Student: A phenylalanine on a loop between helices stands out in this site on the PucR C-terminal helix-turn-helix domain-containing protein from Eubacteriales.

The target sequence is: MDKNLLHTGISFIENDLNISKTSSYLFLHRNTLIYRLEKIKEILGLDIKTFKDAFIFYISIKSYFISKP

The starting antibody Fv is: VH: QVQLQESGPGLVKPSETLSLTCAVSGYSISSELFWGWIRQPPGKGLEWIGSIHSSGSTKYNPSLKSRVTISVDTSKNQFSLKLSSVTAADTAVYYCAGDGPYNEPFGNWGQGTLVTVSS VL: QSVLTQPPSVSAAPGQKVTISCSGSSSVTEDDLFSWYQQLPGTAPKLLIYDNNKRPSGIPDRFSGSKSGTSATLGITGLQTGDEADYYCGTALSSGVYVFGGGTKLEIK

Folding the sequences together gives this model.
């Protein structure tokens, strides 16, 4: 998964799963943000617009980078 | 119907500040969309100057960034452009534009206003 | 050096079809969405296509868009003399900077 998708996914979660807040934070059009969230779903099978999948995504990504030296 | 209309002086002297206002009607500028300024020198292509989100957050064309300020006045449903230290190279038709209601990038455009930089 | 590169001009006869290409530089990613704008002589640009392949209300289906990787294509079928215009592609980069292609002049012969 490319760095832009990871950053978008993390930012979306850290902005409370809020499309408008994340759009403003990243300065990305809502449609681009939605397009990237759909690509995350296609690649990982996770719909991070839902809390359960957002939790799985966030924990997995944060744990991976925290465990790296 | 969303309508955008540019206003401001059509003639600006070199080294002065170009100042334009875009009045938005038919839609609230505070509706969490992007609003932008685009210019077109005579006979040339479109150049994005910058955009502002209703939150006040801005992004500018890196080639113009040091000279550009875009601001929003939600009480008047307007946003504005200031371009400082102008030269003849800044002569262009200036358009304001905003996202459409389905977040179409620059789905709505003003008619444009020619600004000439001349001594 | 252009972030989005378009041919300077294309031409076709009335009733024919034409495509206009838009090639993204390394600054464009596969995650970026493309738009297309039509500028008739003496007028402001008008949005034709957004989100790679969607048409705003009022745009006839003879205008179409597609994307492959970091490149976009505008297709126009059933060409009419009123389609003679400049056509620009555009995209927002991940940085939030918006860019337009250099424009393509469509001539109807």
């Amino acid at each position: 998964m490319d760095k832009n998708l990871l950053h978008t996914g993390i930012s979306f979660i850290e902005n409370d799963l809020n499309i408008s807040k994340t759009s403003s934070y990243l300065f990305l059009h809502r449609n681009t943000l939605i397009y990237r969230l759909e690509k995350i779903k296609e690649i990982l099978g996770l719909d991070i617009k839902t809390f359960k999948d957002a939790f799985i995504f966030y924990i997995s990504i944060k744990s991976y980078f925290i465990s790296k030296p | 119907q969303v309508q955008l209309q540019e206003s401001g002086p059509g003639l600006v002297k070199p080294s002065e500040t170009l100042s334009l206002t875009c009045a938005v009607s038919g839609y609230s500028i505070s509706s969490e969309l992007f609003w932008g300024w685009i210019r077109q020198p005579p006979g040339k292509g479109l150049e994005w100057i910058g955009s502002i989100h209703s939150s006040g957050s801005t992004k500018y064309n890196p080639s113009l960034k040091s000279r550009v300020t875009i601001s929003v006045d939600t009480s008047k449903n307007q946003f504005s452009l200031k371009l400082s230290s102008v030269t003849a190279a800044d002569t262009a038709v200036y358009y304001c534009a905003g996202d459409g209601p389905y977040n179409e990038p620059f789905g709505n455009w003003g008619q444009g206003t020619l600004v000439t930089v001349s001594s | 050096q252009s972030v989005l590169t378009q041919p300077p001009s294309v031409s076709a006869a009335p009733g024919q079809k034409v495509t206009i290409s838009c090639s993204g530089s390394s600054s464009v990613t596969e995650d970026d969405l493309f738009s297309w704008y039509q500028q008739l002589p003496g007028t402001a640009p008008k949005l034709l296509i957004y989100d790679n392949n969607k048409r705003p209300s009022g745009i006839p289906d003879r205008f179409s868009g597609s994307k492959s990787g970091t490149s976009a294509t505008l297709g126009i079928t059933g060409l009419q003399t009123g389609d003679e215009a400049d056509y620009y592609c555009g995209t927002a980069l991940s940085s939030g900077v918006y860019v337009f292609g250099g424009g393509t002049k469509l001539e109807i012969k």

How do they meet?

Tutor: The structures and effects here all come from computation rather than experiment. Numbering is sequential along each chain; H: and L: mark the heavy and light chains, and target residues have no prefix.

Your phenylalanine, Phe27, rests against H:Phe34 and CDR-H2. CDR-H3 meets His29, Arg30 and Asn31, while the light chain follows the helix from Asn31 to Lys39.

Student: Should I expect H:Asp99Glu + L:Asp51Gln + L:Asn52Asp to leave binding intact, or change it?

Tutor: Change it for the worse, the predictions say. H:Asp99 hydrogen-bonds to His29 and L:Asp51 to Asn31, while L:Asn52 only grazes Tyr35. Longer side chains may misplace those bonds, but the variant has no reliable bound structure to confirm that.

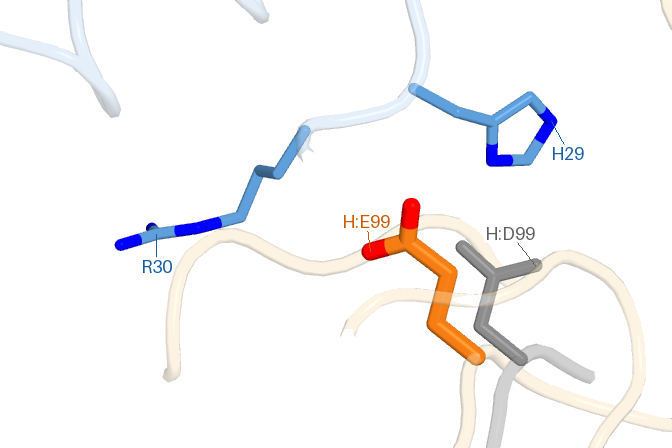
H:Asp99Glu near His29 and Arg30, with the old side chain gray, the new one orange and target residues blue. These views use one predicted model apiece and draw its polar contacts as dashes; the text follows the consensus of the predictions, so the two can differ.

Student: Does H:Ser57Ile + H:Pro105Thr + L:Ser94Asn + L:Gly96Thr outperform the starting design?

Tutor: No, it is predicted to underperform. Originally H:Ser57 lies against Phe27, H:Pro105 against His29, L:Ser94 hydrogen-bonds to Arg36, and L:Gly96 skims Phe27. Branched side chains might crowd Phe27, though the new arrangement is uncertain and no single change can be blamed.

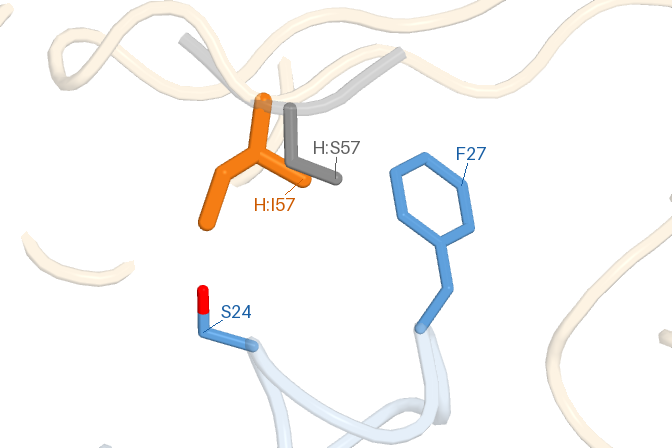
H:Ser57Ile beside Ser24 and Phe27, overlaid on the earlier design's pose.

Student: Would L:Asp31Leu make the antibody bind any differently?

Tutor: Yes, more strongly in the model, so this becomes the current lead. The CDR-L1 aspartate forms a salt bridge with Lys39 but sits near the like-charged Asp2. Leucine keeps the packing against Leu5 and Arg36. Relief from repulsion plausibly outweighs losing both that bridge and L:Glu30's backbone hydrogen bond to Lys39.

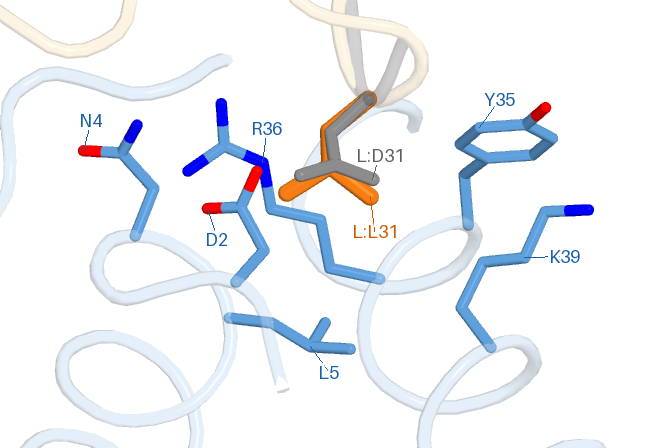
L:Asp31Leu among Asp2, Leu5, Arg36 and Lys39.

Student: Tell me what H:Ser55Phe + H:Asp99Asn + H:Tyr102Ser + L:Gly96Leu does to affinity.

Tutor: It lowers predicted affinity sharply. In the lead, H:Ser55 hydrogen-bonds to Ser24, H:Asp99 to His29, and the H:Tyr102 backbone to Asn31. Disturbing these bonds or crowding Phe27 with leucine could be costly, but no dependable complex emerges.

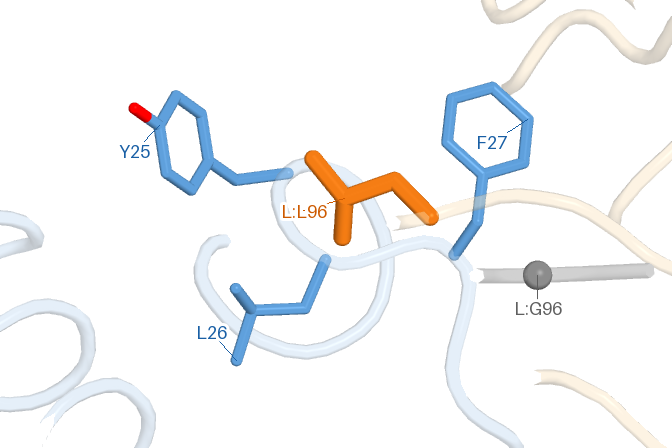
L:Gly96Leu near Tyr25, Leu26 and Phe27.

Student: Should I expect L:Tyr50Ser to preserve binding, or alter it?

Tutor: Expect it to stay about the same. This framework tyrosine only brushes Asn31, and serine makes no lasting contact, so there seems little to lose.

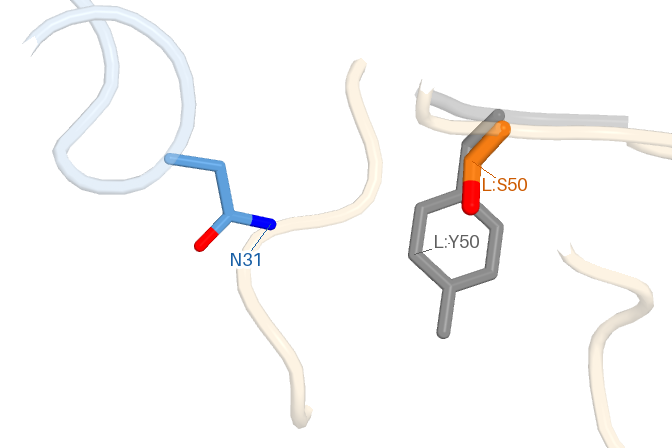
L:Tyr50Ser beside Asn31.

Student: Does H:Glu32Asn + H:Asn103Glu + L:Leu31Tyr + L:Ser94Gly outperform the current lead?

Tutor: No, they are predicted to perform alike. H:Glu103 gains a salt bridge to Arg30 and a hydrogen bond to its backbone, and L:Tyr31 lies against Asp2, Leu5 and Lys39. However, the hydrogen bonds from H:Glu32 to Ser20 and Arg30 disappear, as does that from L:Ser94 to Arg36. Gains and losses may cancel.

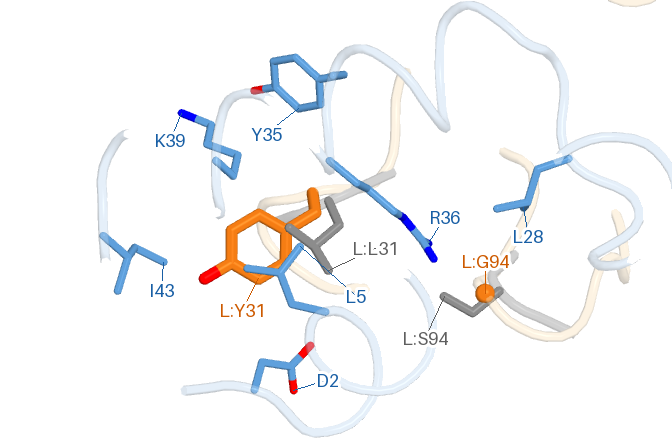
L:Leu31Tyr + L:Ser94Gly with Asp2, Leu5, Leu28, Arg36 and Lys39.

Student: Would L:Tyr50Phe bind any differently from the lead?

Tutor: No, essentially no differently, as modelled. Removing the hydroxyl ends a marginal contact with Asn31. Elsewhere, L:Glu30 gains a salt bridge to Lys39 and H:Tyr102 loses its backbone bond to Asn31.

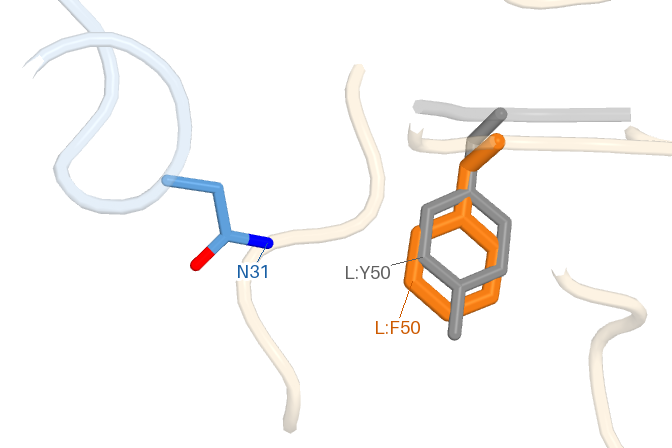
L:Tyr50Phe beside Asn31.

Student: What does H:Ser51Arg + L:Tyr50Ile + L:Asp51Arg + L:Gly96Arg do to affinity?

Tutor: Computed affinity falls a long way. Arginines replace small residues beside Phe27 and the aspartate that bonds to Asn31. With no trustworthy placement of the antibody, I can only infer that bulk and positive charge suit this already basic site poorly.

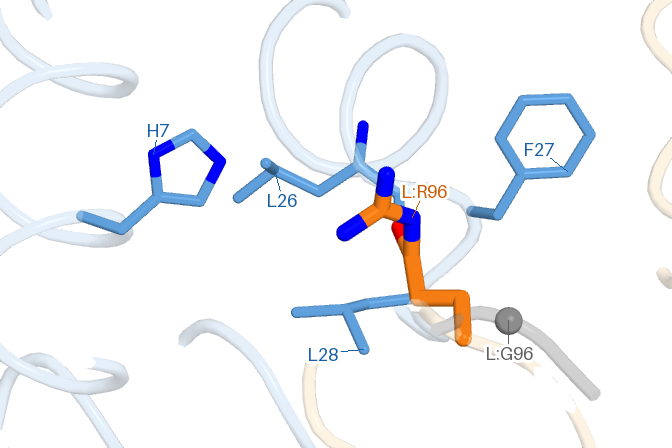
L:Gly96Arg near His7, Leu26, Phe27 and Leu28.

Student: Should I expect H:Asn103Asp + L:Thr29Leu + L:Asp32Met + L:Ser94Thr to leave binding intact?

Tutor: No, predicted binding is far worse. In the lead, H:Asn103 rests on Arg30, L:Thr29 is peripheral, and L:Asp32 and L:Ser94 both hold Arg36. Methionine cannot keep the aspartate's salt bridge, which makes it a suspect, although the variant's contacts are unresolved.

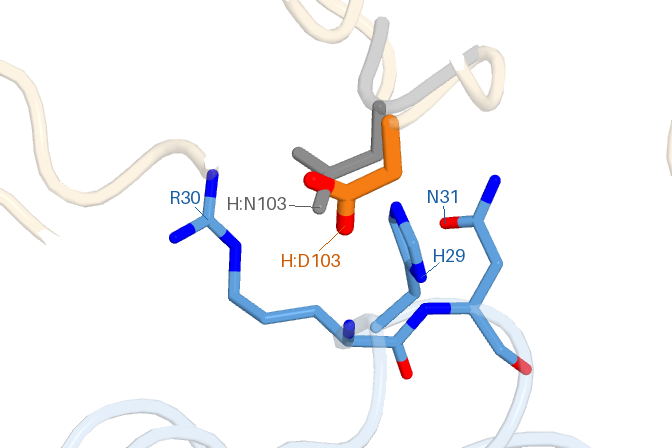
H:Asn103Asp near His29, Arg30 and Asn31, superimposed on the earlier design's pose.

Student: Does H:Asn103Asp alone outperform the current lead?

Tutor: Yes, it outperforms in the predictions and is carried forward. Aspartate is about the size of asparagine and keeps the packing against Arg30, while its charge adds a salt bridge, the likely source of the gain. The previous variant's decline therefore seems to involve its other changes.

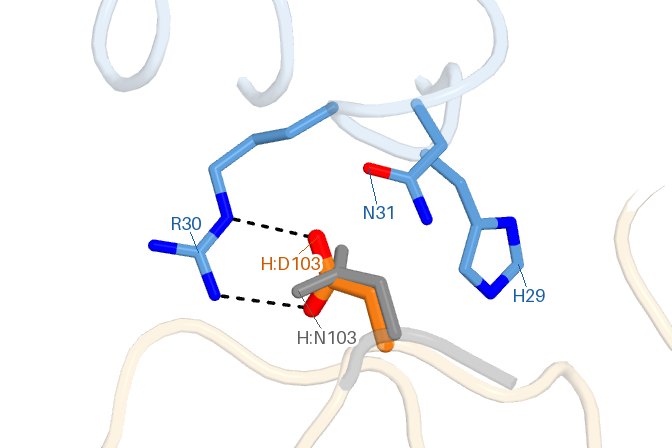
H:Asn103Asp with His29, Arg30 and Asn31.

Student: Would H:Ser55Asn + H:Tyr102Asp + L:Ser95Asn + L:Val97Ala bind any differently from this new lead?

Tutor: No, computed binding is much the same, so the lead stays. H:Asn55 gives up serine's hydrogen bond to Ser24, suggesting that bond is dispensable. The other positions have little or no target contact before or after.

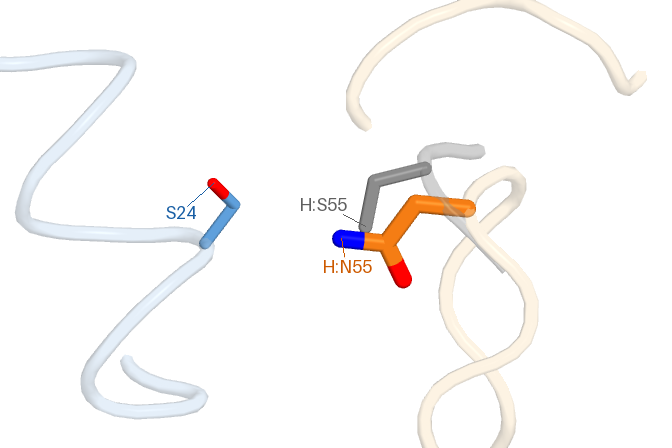
H:Ser55Asn beside Ser24.

Student: Tell me what H:Phe34Pro + H:Asp103Ser + H:Pro105Ser does to affinity.

Tutor: It greatly lowers the expected affinity. The changes remove the aromatic ring spanning Phe27, Leu28 and His29, the charge paired with Arg30, and the proline against His29. A new proline could also distort CDR-H1, but no convincing bound model is available to separate these causes.

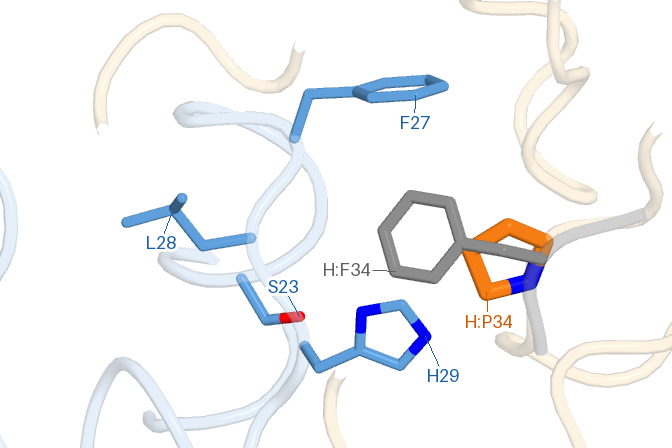
H:Phe34Pro near Phe27, Leu28 and His29, placed on the earlier design's pose.

Student: Should I expect L:Ala92Gln to leave binding intact, or change it?

Tutor: Leave it intact, by prediction, and the lead keeps alanine. That short CDR-L3 side chain has no stable contact, whereas glutamine reaches Leu28 and hydrogen-bonds to His29 and the Phe27 backbone. H:Asp99 loses its packing on His29, but the contacts do not fully explain the lack of gain.

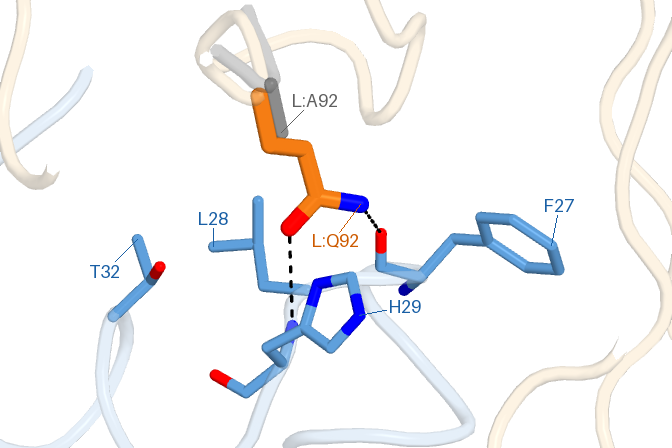
L:Ala92Gln with Phe27, Leu28, His29 and Thr32.

Student: Does H:Phe34His + H:Tyr102Glu + L:Ser94Gly outperform the current lead?

Tutor: No, their modelled binding is alike. Histidine still meets Phe27 but lets go of Leu28 and His29, and glycine loses the hydrogen bond that L:Ser94 makes to Asn4 in this lead. New bonds from the H:Glu102 backbone to Asn31 and from H:Asp103 to the Arg30 backbone may compensate.

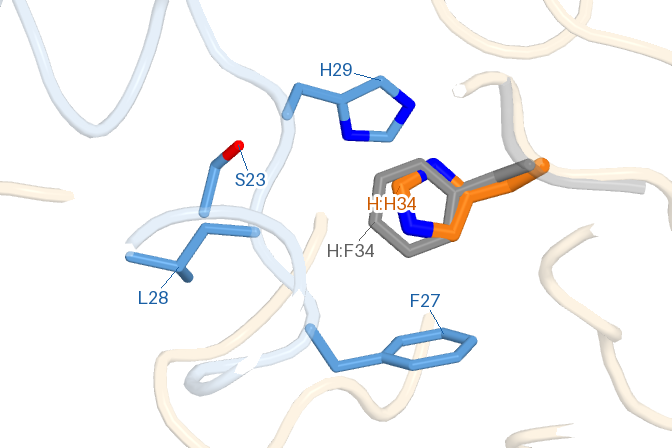
H:Phe34His near Ser23, Phe27, Leu28 and His29.

Student: Would H:Leu33Asp + H:Tyr102Asp + L:Ala92Gln + L:Leu93Pro bind any differently?

Tutor: Yes, it is predicted to bind more strongly and becomes the current lead. Where H:Leu33 hardly reaches Arg30, aspartate forms a salt bridge, joining H:Asp103. The H:Asp102 backbone bonds to Asn31, L:Gln92 bonds to the Phe27 backbone, and L:Pro93 drops a faint contact with Leu28. The added bridge is an appealing explanation, but no variant isolates it.

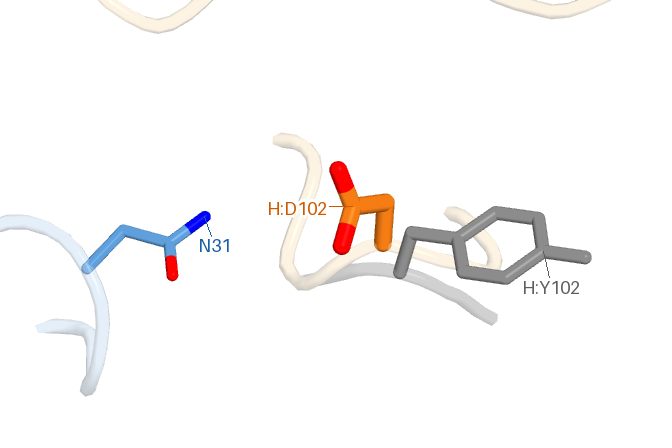
H:Tyr102Asp beside Asn31.

Student: What does L:Thr29Ser do to affinity?

Tutor: It leaves predicted affinity essentially unchanged. Threonine only skims Asp2 and the smaller serine has no regular partner, as suits a position on the rim.

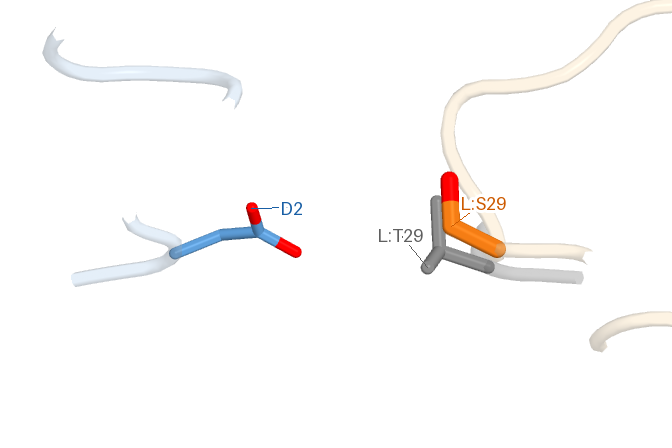
L:Thr29Ser near Asp2.

Student: Should I expect H:Ser55Asn + L:Pro93Leu + L:Ser94Asn to leave binding intact, or change it?

Tutor: Change it for the better, the predictions say, and these changes are kept. L:Ser94 has no persistent contact in the lead, whereas the longer asparagine hydrogen-bonds to both Asn4 and Arg36. The restored L:Leu93 brushes Leu28, and H:Asn55 loses the Ser24 bond. L:Asn94 may drive the gain, but it has company here and also appeared in an earlier variant that fared worse.

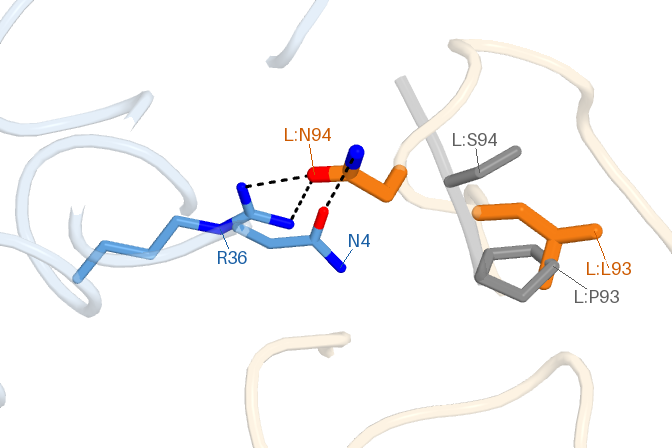
L:Ser94Asn + L:Pro93Leu with Asn4 and Arg36.

Student: Which design is best overall?

Tutor: That last variant, whose predicted binding is far better than the start's and whose interface is confidently modelled. It carries H:Leu33Asp + H:Ser55Asn + H:Tyr102Asp + H:Asn103Asp + L:Asp31Leu + L:Ala92Gln + L:Ser94Asn.

Its sequence is: VH: QVQLQESGPGLVKPSETLSLTCAVSGYSISSEDFWGWIRQPPGKGLEWIGSIHSNGSTKYNPSLKSRVTISVDTSKNQFSLKLSSVTAADTAVYYCAGDGPDDEPFGNWGQGTLVTVSS VL: QSVLTQPPSVSAAPGQKVTISCSGSSSVTELDLFSWYQQLPGTAPKLLIYDNNKRPSGIPDRFSGSKSGTSATLGITGLQTGDEADYYCGTQLNSGVYVFGGGTKLEIK

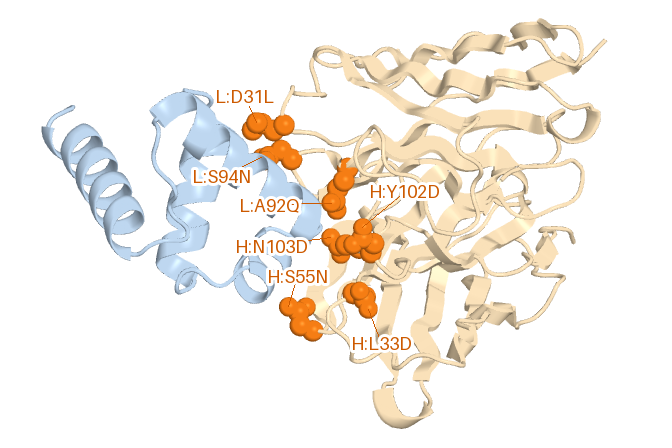
The final complex, with the target pale blue, the binder pale orange and side chains that differ from the start as orange spheres.

Student: What does this target want from a binder?

Tutor: The predictions favor acidic side chains at the target's arginines: H:Asp103 and probably H:Asp33 at Arg30, and L:Asp32 at Arg36. Near Asp2 and Leu5, they prefer the uncharged L:Leu31 to aspartate. The changes to H:Asp103 and L:Leu31 are best supported, since each helps alone.

The favored designs also keep a ring at H:34 against Phe27 and hydrogen bonds from H:Asp99 to His29 and L:Asp51 to Asn31. The best adds amides at L:92 and L:94, reaching the Phe27 backbone, Asn4 and Arg36.

The predictions discourage enlarging H:Ser51, H:Ser57 or L:Gly96 around Phe27, adding arginines, and replacing H:Pro105, H:Asp99, L:Asp32 or L:Asp51, though all those warnings come from combined changes.